Mutating an antibody Fv against ribosomal protein uS10

The target was small ribosomal subunit protein uS10 from Thermococcus kodakarensis.

Target sequence: MQKARIKLASTNIKALNEVTDQIKQIAERTGVRMSGPIPLPTKRIRITTRKSPDGEGSATFDRFELRVHKRLVDIEADERAMRQIMRIRVPEDVTIEIELIS

Starting Fv: VH: QVQLQQWGAGLLKPSETLSLTCAVYGGSFTDVDYSWIRQPPGKGLEWIGEIDDSGNPDYNPSLKSRVTMSVDTSKNQFSLKVSSVTAADTAVYFCARDDDSETNQRVWGKGTTVTVSS VL: QSVLTQPPSASGTPGQRVSISCSGSSSKMEKALVWWYQQLPGTAPKLLIFVNKFRPSGVPDRFSGSKSGTSASLAISGLRSEDEADYYCAAFLRPERLEVFGTGTKVTVL

The predicted pose of the binder on its target:
């Protein structure tokens, strides 16, 4: 059986879960098999900025961390299901990639 | 088995508004996206846009300023309007429903020939 | 400009193999999924291939699809006179939410 692998990533867990819930609803409506959503390792991106611009005293820095949450969903490569999945309205802070696997 | 029936005026003058309607039979109108695709004589297919059952459209950017799509759930119908037509809008216009549980694929209407006179 | 480019024509004799390319210009095509349609004169398009390579029920296995990078291909093996038609690729592009059709290929059986 050929499957489509859907990779989702976002800094916003709520938005990510909303998209995975829509994929689940499509699988139920079209009667296809689905596995996941499987959480993948969270990517952490550190950003350091200089905090004190006044030029006197010791330099200070702020540290910020972005967390990119990831999900993986496998679903049967069915025409109805795939057509609907490609048309999900995805929030701008969520990325979605679809690839074929065997 | 889902079937589509489409109609509208087939002959228009330049600057008029094209108006086409497509009715859905043999299936639920909800939870499905609907599309319009056109084909000028001797030329290729051009996607005009799609609309969900709640009336949220997406349009081809090249046509967006002149195109309006709508749904009427009480009649199981969806519609296309193209304003300010020219000879370039002469084409066969197809409606489509993006789901059919029996064929597991998009259902196409038979097409409506629209001619814009010079 | 979102365009899928196909050769304008292709031809072969009965029994031969004919291939039709479909290419896009951007990285968006690299991740896009491709549909293929057959269109006989005066009719609506008929689905041959979905999601790059799958055949719906009722489509003969002499029709096959593949995709590599930004290029997809439809192959017709064992060419028959009834295969004389126009062929279109199609993709739905994200994030634009835009369906695009290829420029079309007229297949002639000699």
């Amino acid at each position: 059986m050929q499957k489509a692998r859907i990779k989702l990533a976002s800094t916003n867990i709520k938005a990510l879960n909303e998209v995975t819930d829509q994929i689940k609803q499509i699988a139920e409506r079209t009667g296809v098999r689905m596995s996941g959503p499987i959480p993948l390792p969270t990517k952490r991106i550190r950003i350091t900025t200089r905090k004190s611009p006044d030029g006197e005293g010791s330099a200070t820095f702020d540290r910020f961390e972005l967390r990119v949450h990831k999900r993986l969903v496998d679903i049967e490569a069915d025409e109805r299901a795939m057509r609907q999945i490609m048309r999900i309205r995805v929030p701008e802070d969520v990325t979605i990639e679809i690839e074929l696997i065997s | 088995q889902v079937q589509l029936q489409q109609w509208g005026a087939g002959l228009l003058k330049p600057s008029e508004t094209l108006s086409l309607t497509c009715a859905v039979y043999g299936g639920s109108f909800t939870d499905v996206d609907y599309s319009w695709i056109r084909q000028p004589p001797g030329k290729g297919l051009e996607w005009i846009g799609e609309i969900d059952d709640s009336g949220n459209p997406d349009y081809n950017p090249s046509l967006k300023s002149r195109v309006t799509m709508s749904v009427d759930t009480s009649k199981n119908q969806f519609s296309l309007k193209v304003s300010s037509v020219t000879a370039a809008d002469t084409a066969v216009y197809f409606c489509a429903r993006d789901d059919d549980s029996e064929t597991n694929q998009r259902v196409w209407g038979k097409g409506t020939t629209v001619t814009v006179s010079s | 400009q979102s365009v899928l480019t196909q050769p304008p024509s292709a031809s072969g004799t009965p029994g031969q193999r004919v291939s039709i390319s479909c290419s896009g210009s951007s990285s968006k095509m690299e991740k896009a999924l491709v549909w293929w349609y057959q269109q006989l004169p005066g009719t609506a398009p008929k689905l041959l291939i979905f999601v790059n390579k799958f055949r719906p029920s009722g489509v003969p296995d002499r029709f096959s699809g593949s995709k590599s990078g930004t290029s997809a291909s439809l192959a017709i093996s064992g060419l028959r006179s009834e295969d004389e038609a126009d062929y279109y690729c199609a993709a739905f592009l994200r994030p634009e939410r835009l369906e695009v059709f290829g420029t079309g290929t007229k297949v002639t059986v000699l």

All structures and outcomes described here were predicted by computation, and none was measured in the laboratory.

Trial 1 made H:D31H (H: and L: mark the antibody's heavy and light chains, each numbered sequentially; target residues have no prefix). The aspartate lay against R29. Predicted affinity fell. Histidine still touched R29, but H:D52 and H:N56 lost their links to R89. Removing a negative charge beside an arginine may have contributed.

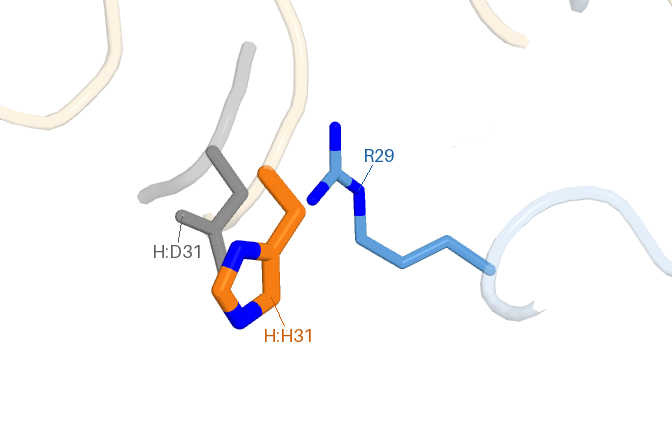
H:D31H beside R29, with the old side chain in gray, the new one in orange and the target in blue. In every panel, a dashed line is a polar contact in that particular model; some don't hold up in repeat predictions, and the text doesn't count them.

Trial 2 tested H:N104Y, replacing an asparagine that rested on R80. Predicted affinity fell sharply. The tyrosine could not be placed reliably, so the cause was uncertain, though the site may have lacked room for its ring.

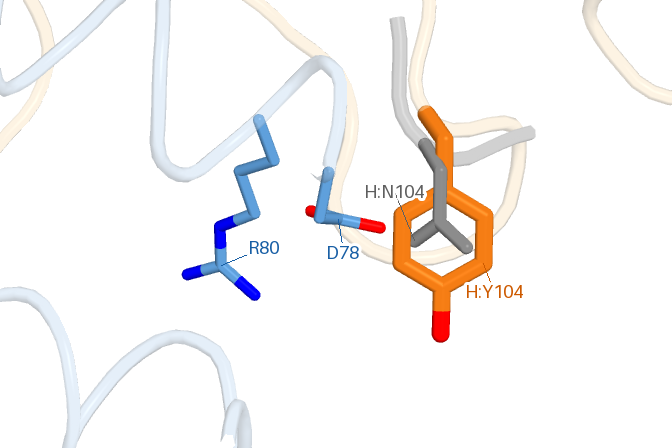
H:N104Y with target residues D78 and R80.

Trial 3 combined L:F54L+L:R97Q. The phenylalanine touched Q2, A77 and L100, while the arginine hydrogen-bonded to the R87 backbone and lay against R87 and the like-charged R89. Predicted affinity rose, and this design became the running best. Leucine kept Q2 and L100, and glutamine made a backbone hydrogen bond with R87. Either a better fit or reduced repulsion could have explained the gain.

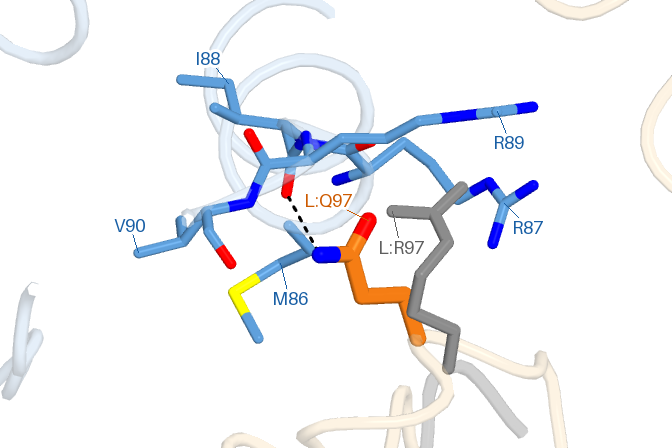
L:R97Q beside the target segment from M86 to V90.

Trial 4 applied H:D31H to the new running best, where the aspartate had no stable partner. The result was a fall in predicted affinity. Histidine gained a backbone hydrogen bond with R80, but H:D99 lost its salt bridge to that arginine, possibly a poor exchange.

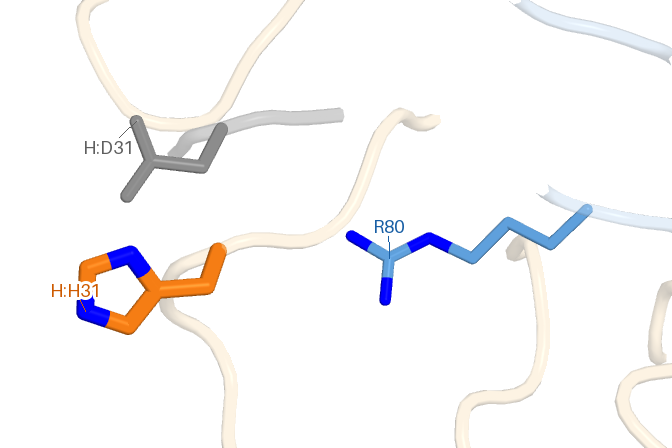
H:D31H with target residue R80.

Trial 5 introduced H:D58E+H:N104H+L:K53L+L:F92Y. Beforehand, H:D58 formed salt bridges with R87 and R89, H:N104 grazed D78 to R80, L:K53 touched L100, and L:F92 lay against R83, M86 and R87. Predicted affinity fell. Tyrosine added a hydrogen bond to R83, and histidine and leucine kept the old contacts, but glutamate paired only with R89. The lost bridge may have mattered, although no mutation was isolated.

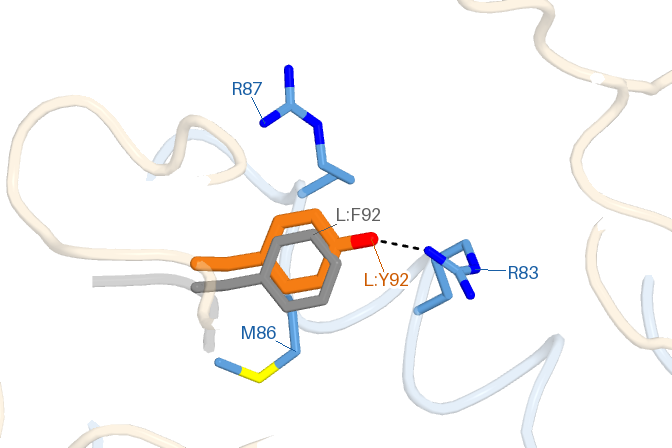
L:F92Y with target residues R83, M86 and R87.

Trial 6 made H:S28G+H:N104G+L:L54F+L:Q97R. The serine had no lasting contact, the asparagine brushed D78 to R80, the leucine touched Q2 and L100, and the glutamine bonded to R87. Predicted affinity fell steeply. Both light-chain positions recovered their original contacts, while the glycines offered almost none. Glycine may have loosened the heavy-chain loops, but the restored residues could also have contributed.

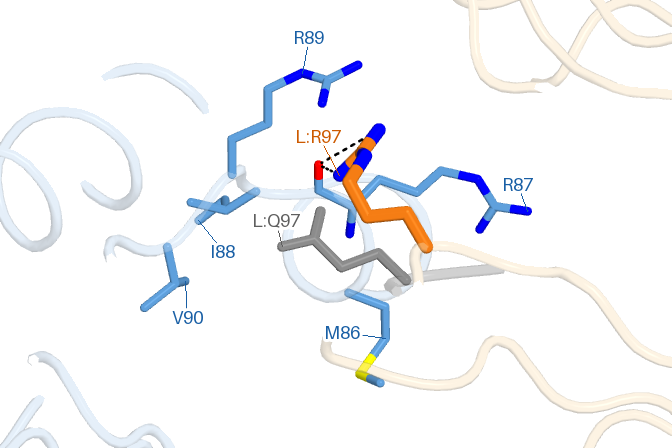
L:Q97R with target residues M86 to V90.

Trial 7 tested L:Q97R alone, replacing the glutamine that made a backbone hydrogen bond with R87. Predicted affinity rose, giving a new running best. Arginine bonded to the R87 backbone and lay against R89, contacts that apparently outweighed the charge repulsion. Only L:F54L now separated this design from the start, so the gain in trial 3 could be traced to the leucine.

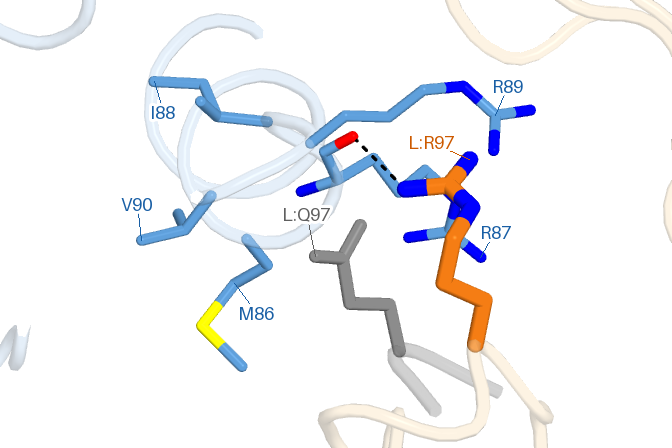
L:Q97R near R87, R89 and their neighbors in the target.

Trial 8 combined H:E50Q+H:D99E+H:N104H+L:R97Q. The acids formed salt bridges with R87 and R80, respectively, the asparagine held R80, and the arginine contacted R87 and R89. Predicted affinity fell. H:E99 kept its bridge, H:H104 reached D78 and L:Q97 bonded to the I88 backbone. However, H:Q50 offered R87 a hydrogen bond in place of a salt bridge, and L:E99 lost its own bridge there. Poorer charge pairing was a plausible cause, even though H:D58 picked up R87.

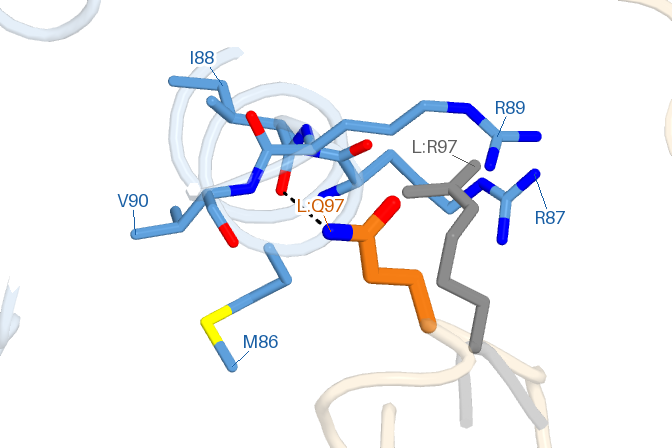
L:R97Q with target residues M86 to V90.

Trial 9 introduced H:D98Q+L:L54T+L:F92Y+L:E99W. Both acids paired with R87, and H:D98 also touched R83; the leucine met Q2 and L100, and the phenylalanine M86 and R87. Predicted affinity was essentially unchanged, so the running best stood. Glutamine moved to E79 and R80, threonine only grazed Q2, tyrosine kept the ring's contacts, and tryptophan settled against R83 and M86. New packing may have offset the lost salt bridges.

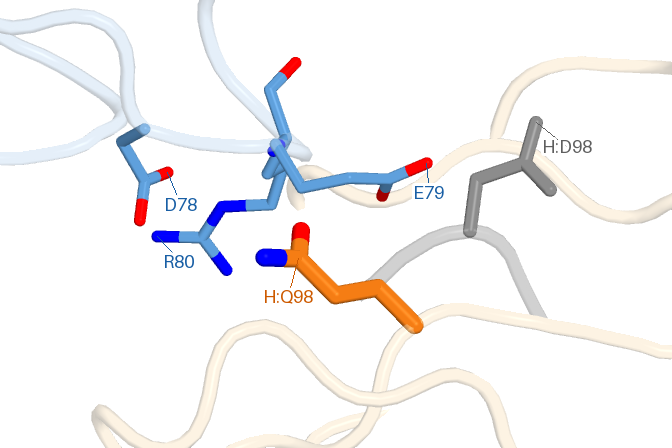
H:D98Q near D78, E79 and R80, with the old binder superimposed on the new pose.

Trial 10 made H:D98E+H:E102R. The aspartate contacted R83 and R87, whereas H:E102 had no regular partner. Predicted affinity held about level. H:E98 lay against R80 and R83 and hydrogen-bonded to Q84, while H:R102 paired with E76 and D78 and bonded to the G31 backbone. These gains were perhaps balanced by losing the aspartate's bridge to R87 and the bond from L:Y37 to R83.

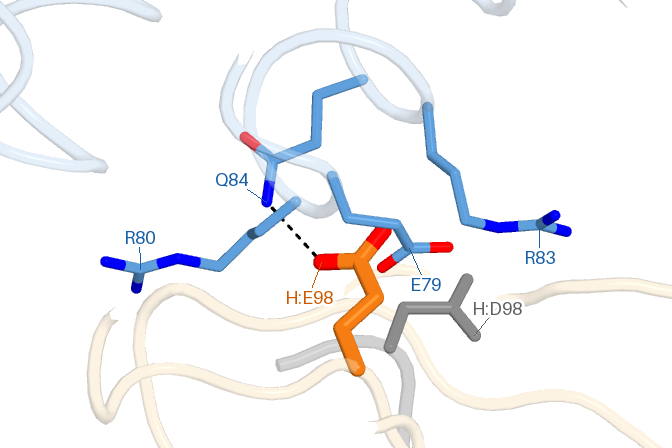
H:D98E near E79, R80, R83 and Q84, with the old binder overlaid on the new pose.

Trial 11 paired H:D31H+H:D98E, changing one aspartate that touched R29 and another that contacted R83 and R87. Predicted affinity fell. Histidine scarcely reached R29, and glutamate formed its salt bridge with R83 instead of R87. Reduced packing at both positions may have been responsible.

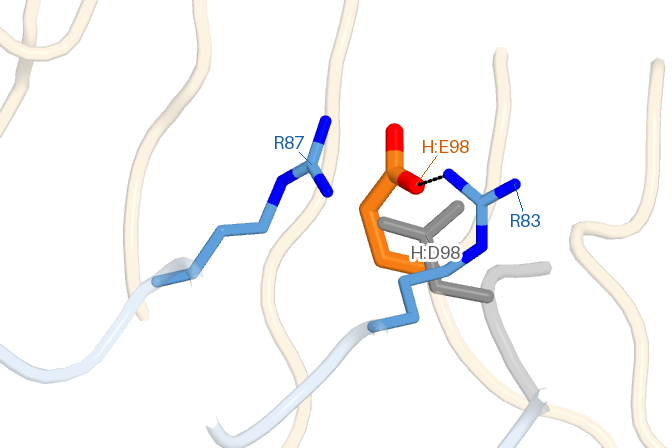
H:D98E with target residues R83 and R87.

Trial 12 made H:D31H by itself, with the aspartate again resting on R29. There was no clear change in predicted affinity, and the mutation was not kept. Histidine preserved the R29 contact, and no salt bridge was lost elsewhere, which may explain the difference from trials 1 and 4.

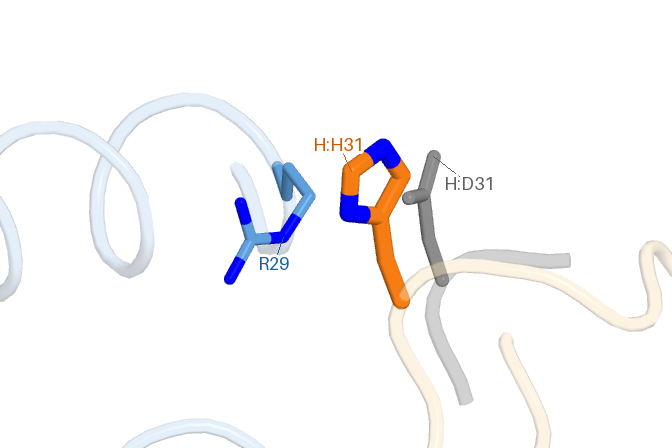
H:D31H with target residue R29.

Trial 13 tested H:T103N at a threonine with no persistent target contact. Predicted affinity stayed much the same. Asparagine only brushed D78, consistent with a peripheral position, and new heavy-chain hydrogen bonds elsewhere came with lost light-chain contacts to E97 and I98.

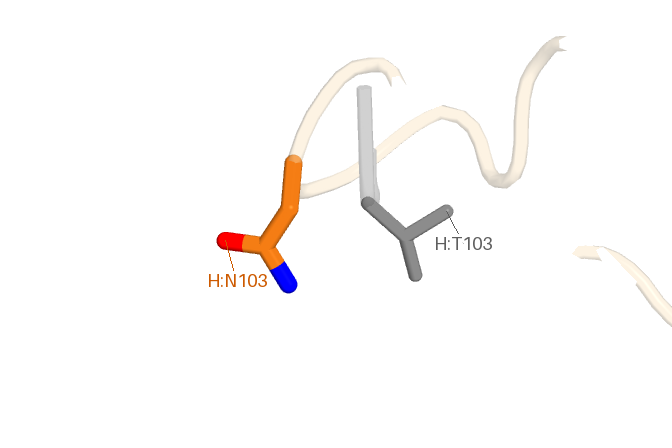
H:T103N, with no target residue near enough to be drawn.

Trial 14 introduced H:D98Y, replacing the aspartate that touched R83 and paired with R87. Predicted affinity fell. Tyrosine still lay against R83 but could not form a salt bridge, and neighboring H:D99 lost its hold on R80. A bulky neutral ring seemed less suited than an acid to this arginine-rich surface.

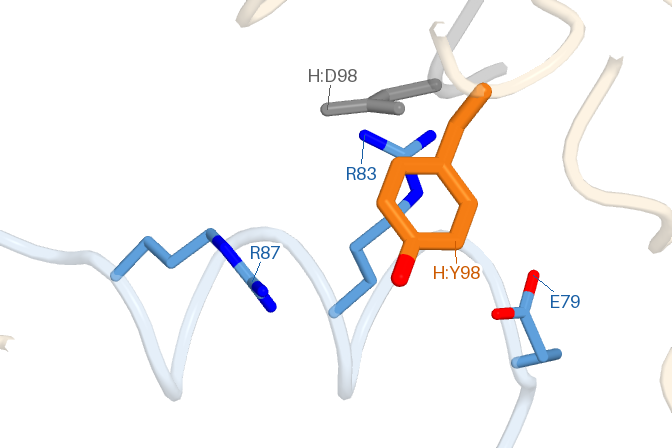
H:D98Y with target residues E79, R83 and R87.

Trial 15 combined H:D99N+H:S101E+H:N104E+L:L54K. The aspartate formed a salt bridge with R80, the serine grazed that residue, and the asparagine packed and bonded with it; the leucine touched Q2 and L100. A large fall in predicted affinity followed. H:N99 traded its bridge for hydrogen bonds to E79, R83 and Q84, and H:E101 made a backbone bond with R80, but H:E104 hardly met the target. L:K54 left L100 for the A77 backbone. Lost nonpolar packing and added acids near D78 and E79 may have outweighed the new bonds.

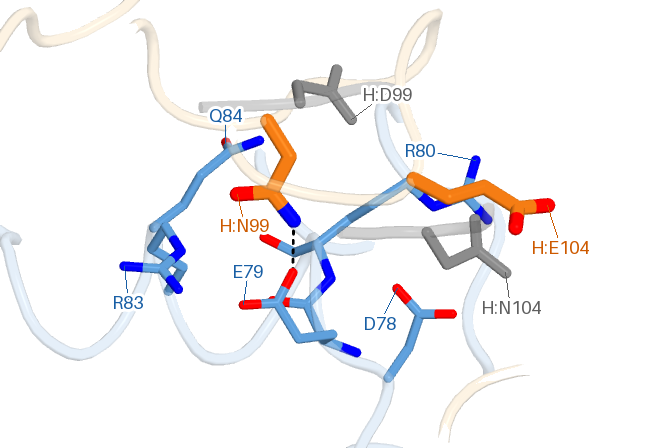
H:D99N+H:N104E with target residues D78, E79, R80, R83 and Q84.

Trial 16 made H:R106M+L:L54F. The arginine touched R83 and sat close to the positive charges of R83 and R87, while the leucine met Q2 and L100. Predicted affinity barely moved, leaving the running best in place. Methionine kept the R83 contact and made a backbone bond with E79, and phenylalanine added A77. Since leucine had earlier been preferred, relief of repulsion by methionine may have offset a cost from phenylalanine.

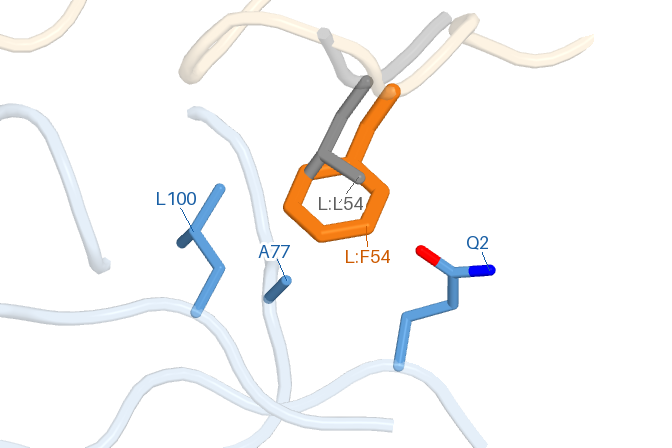
L:L54F with target residues Q2, A77 and L100.

Trial 17 introduced H:D31H+H:D98E+H:R106M+L:V51A. Beforehand, H:D31 touched R29, H:D98 paired with R87, both H:D98 and H:R106 lay against R83, and L:V51 met M82 and L100. Predicted affinity rose, and all four mutations were kept. Histidine hydrogen-bonded to R29 and made backbone bonds with R80 and Q84. Glutamate took over the R80 salt bridge from H:D99 and bonded to Q84, while methionine again contacted E79 and R83. Alanine retained only L100, and L:W35 now reached M82. H:D31H+H:D98E had been unfavorable in trial 11, so the gain apparently depended on H:R106M, L:V51A or both, perhaps through repacking around R80 and R83.

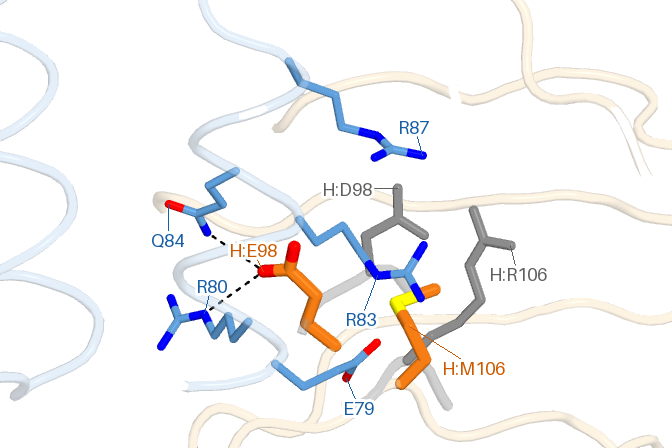
H:R106M+H:D98E with target residues E79, R80, R83, Q84 and R87.

The design from trial 17 was the best overall. It carried H:D31H+H:D98E+H:R106M+L:V51A+L:F54L, its interface was confidently modelled, and its predicted affinity was far above that of the starting Fv.

Final Fv: VH: QVQLQQWGAGLLKPSETLSLTCAVYGGSFTHVDYSWIRQPPGKGLEWIGEIDDSGNPDYNPSLKSRVTMSVDTSKNQFSLKVSSVTAADTAVYFCAREDDSETNQMVWGKGTTVTVSS VL: QSVLTQPPSASGTPGQRVSISCSGSSSKMEKALVWWYQQLPGTAPKLLIFANKLRPSGVPDRFSGSKSGTSASLAISGLRSEDEADYYCAAFLRPERLEVFGTGTKVTVL

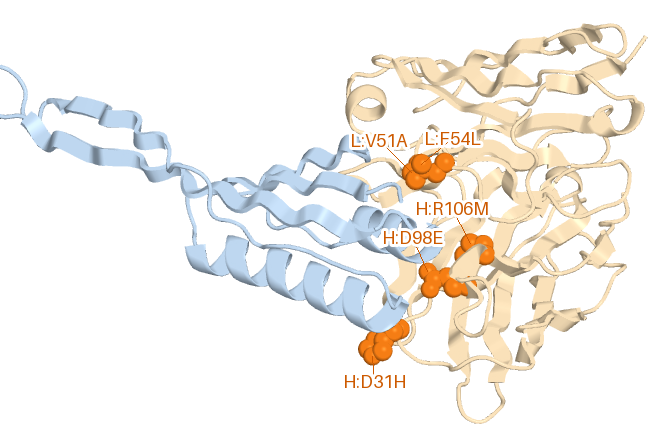
The final complex, with the target in pale blue, the binder in pale orange and the side chains that differ from the start as orange spheres.

The predictions favored a binder that met the target's arginines with acids: H:E50 and L:E99 at R87, H:D58 at R89, and H:E98 at R80. Beside R83, the best design had neutral H:M106 in place of an arginine, although that mutation was never tested alone. Charge was not a sufficient guide, since L:R97, which bonded to the R87 backbone and lay against R89, was preferred to glutamine.

The favored light chain supplied much of the nonpolar surface. L:L33 and L:F92 covered M86, L:W35 and L:F50 covered E79 and M82, and L:L54 lay against L100, where leucine outperformed phenylalanine. Hydrogen bonds from L:Y37 to R83, from L:R94 to the M86 and I88 backbone, and from the small polar H:N104 to T30, D78 and R80 surrounded this packing.

The predictions argued against tyrosine at H:98 and against replacing H:N104, since every design that did so fared worse, though only H:N104Y was tested alone. They also gave no support to H:D31H by itself, which was unfavorable or neutral and entered the best design only in combination with other mutations.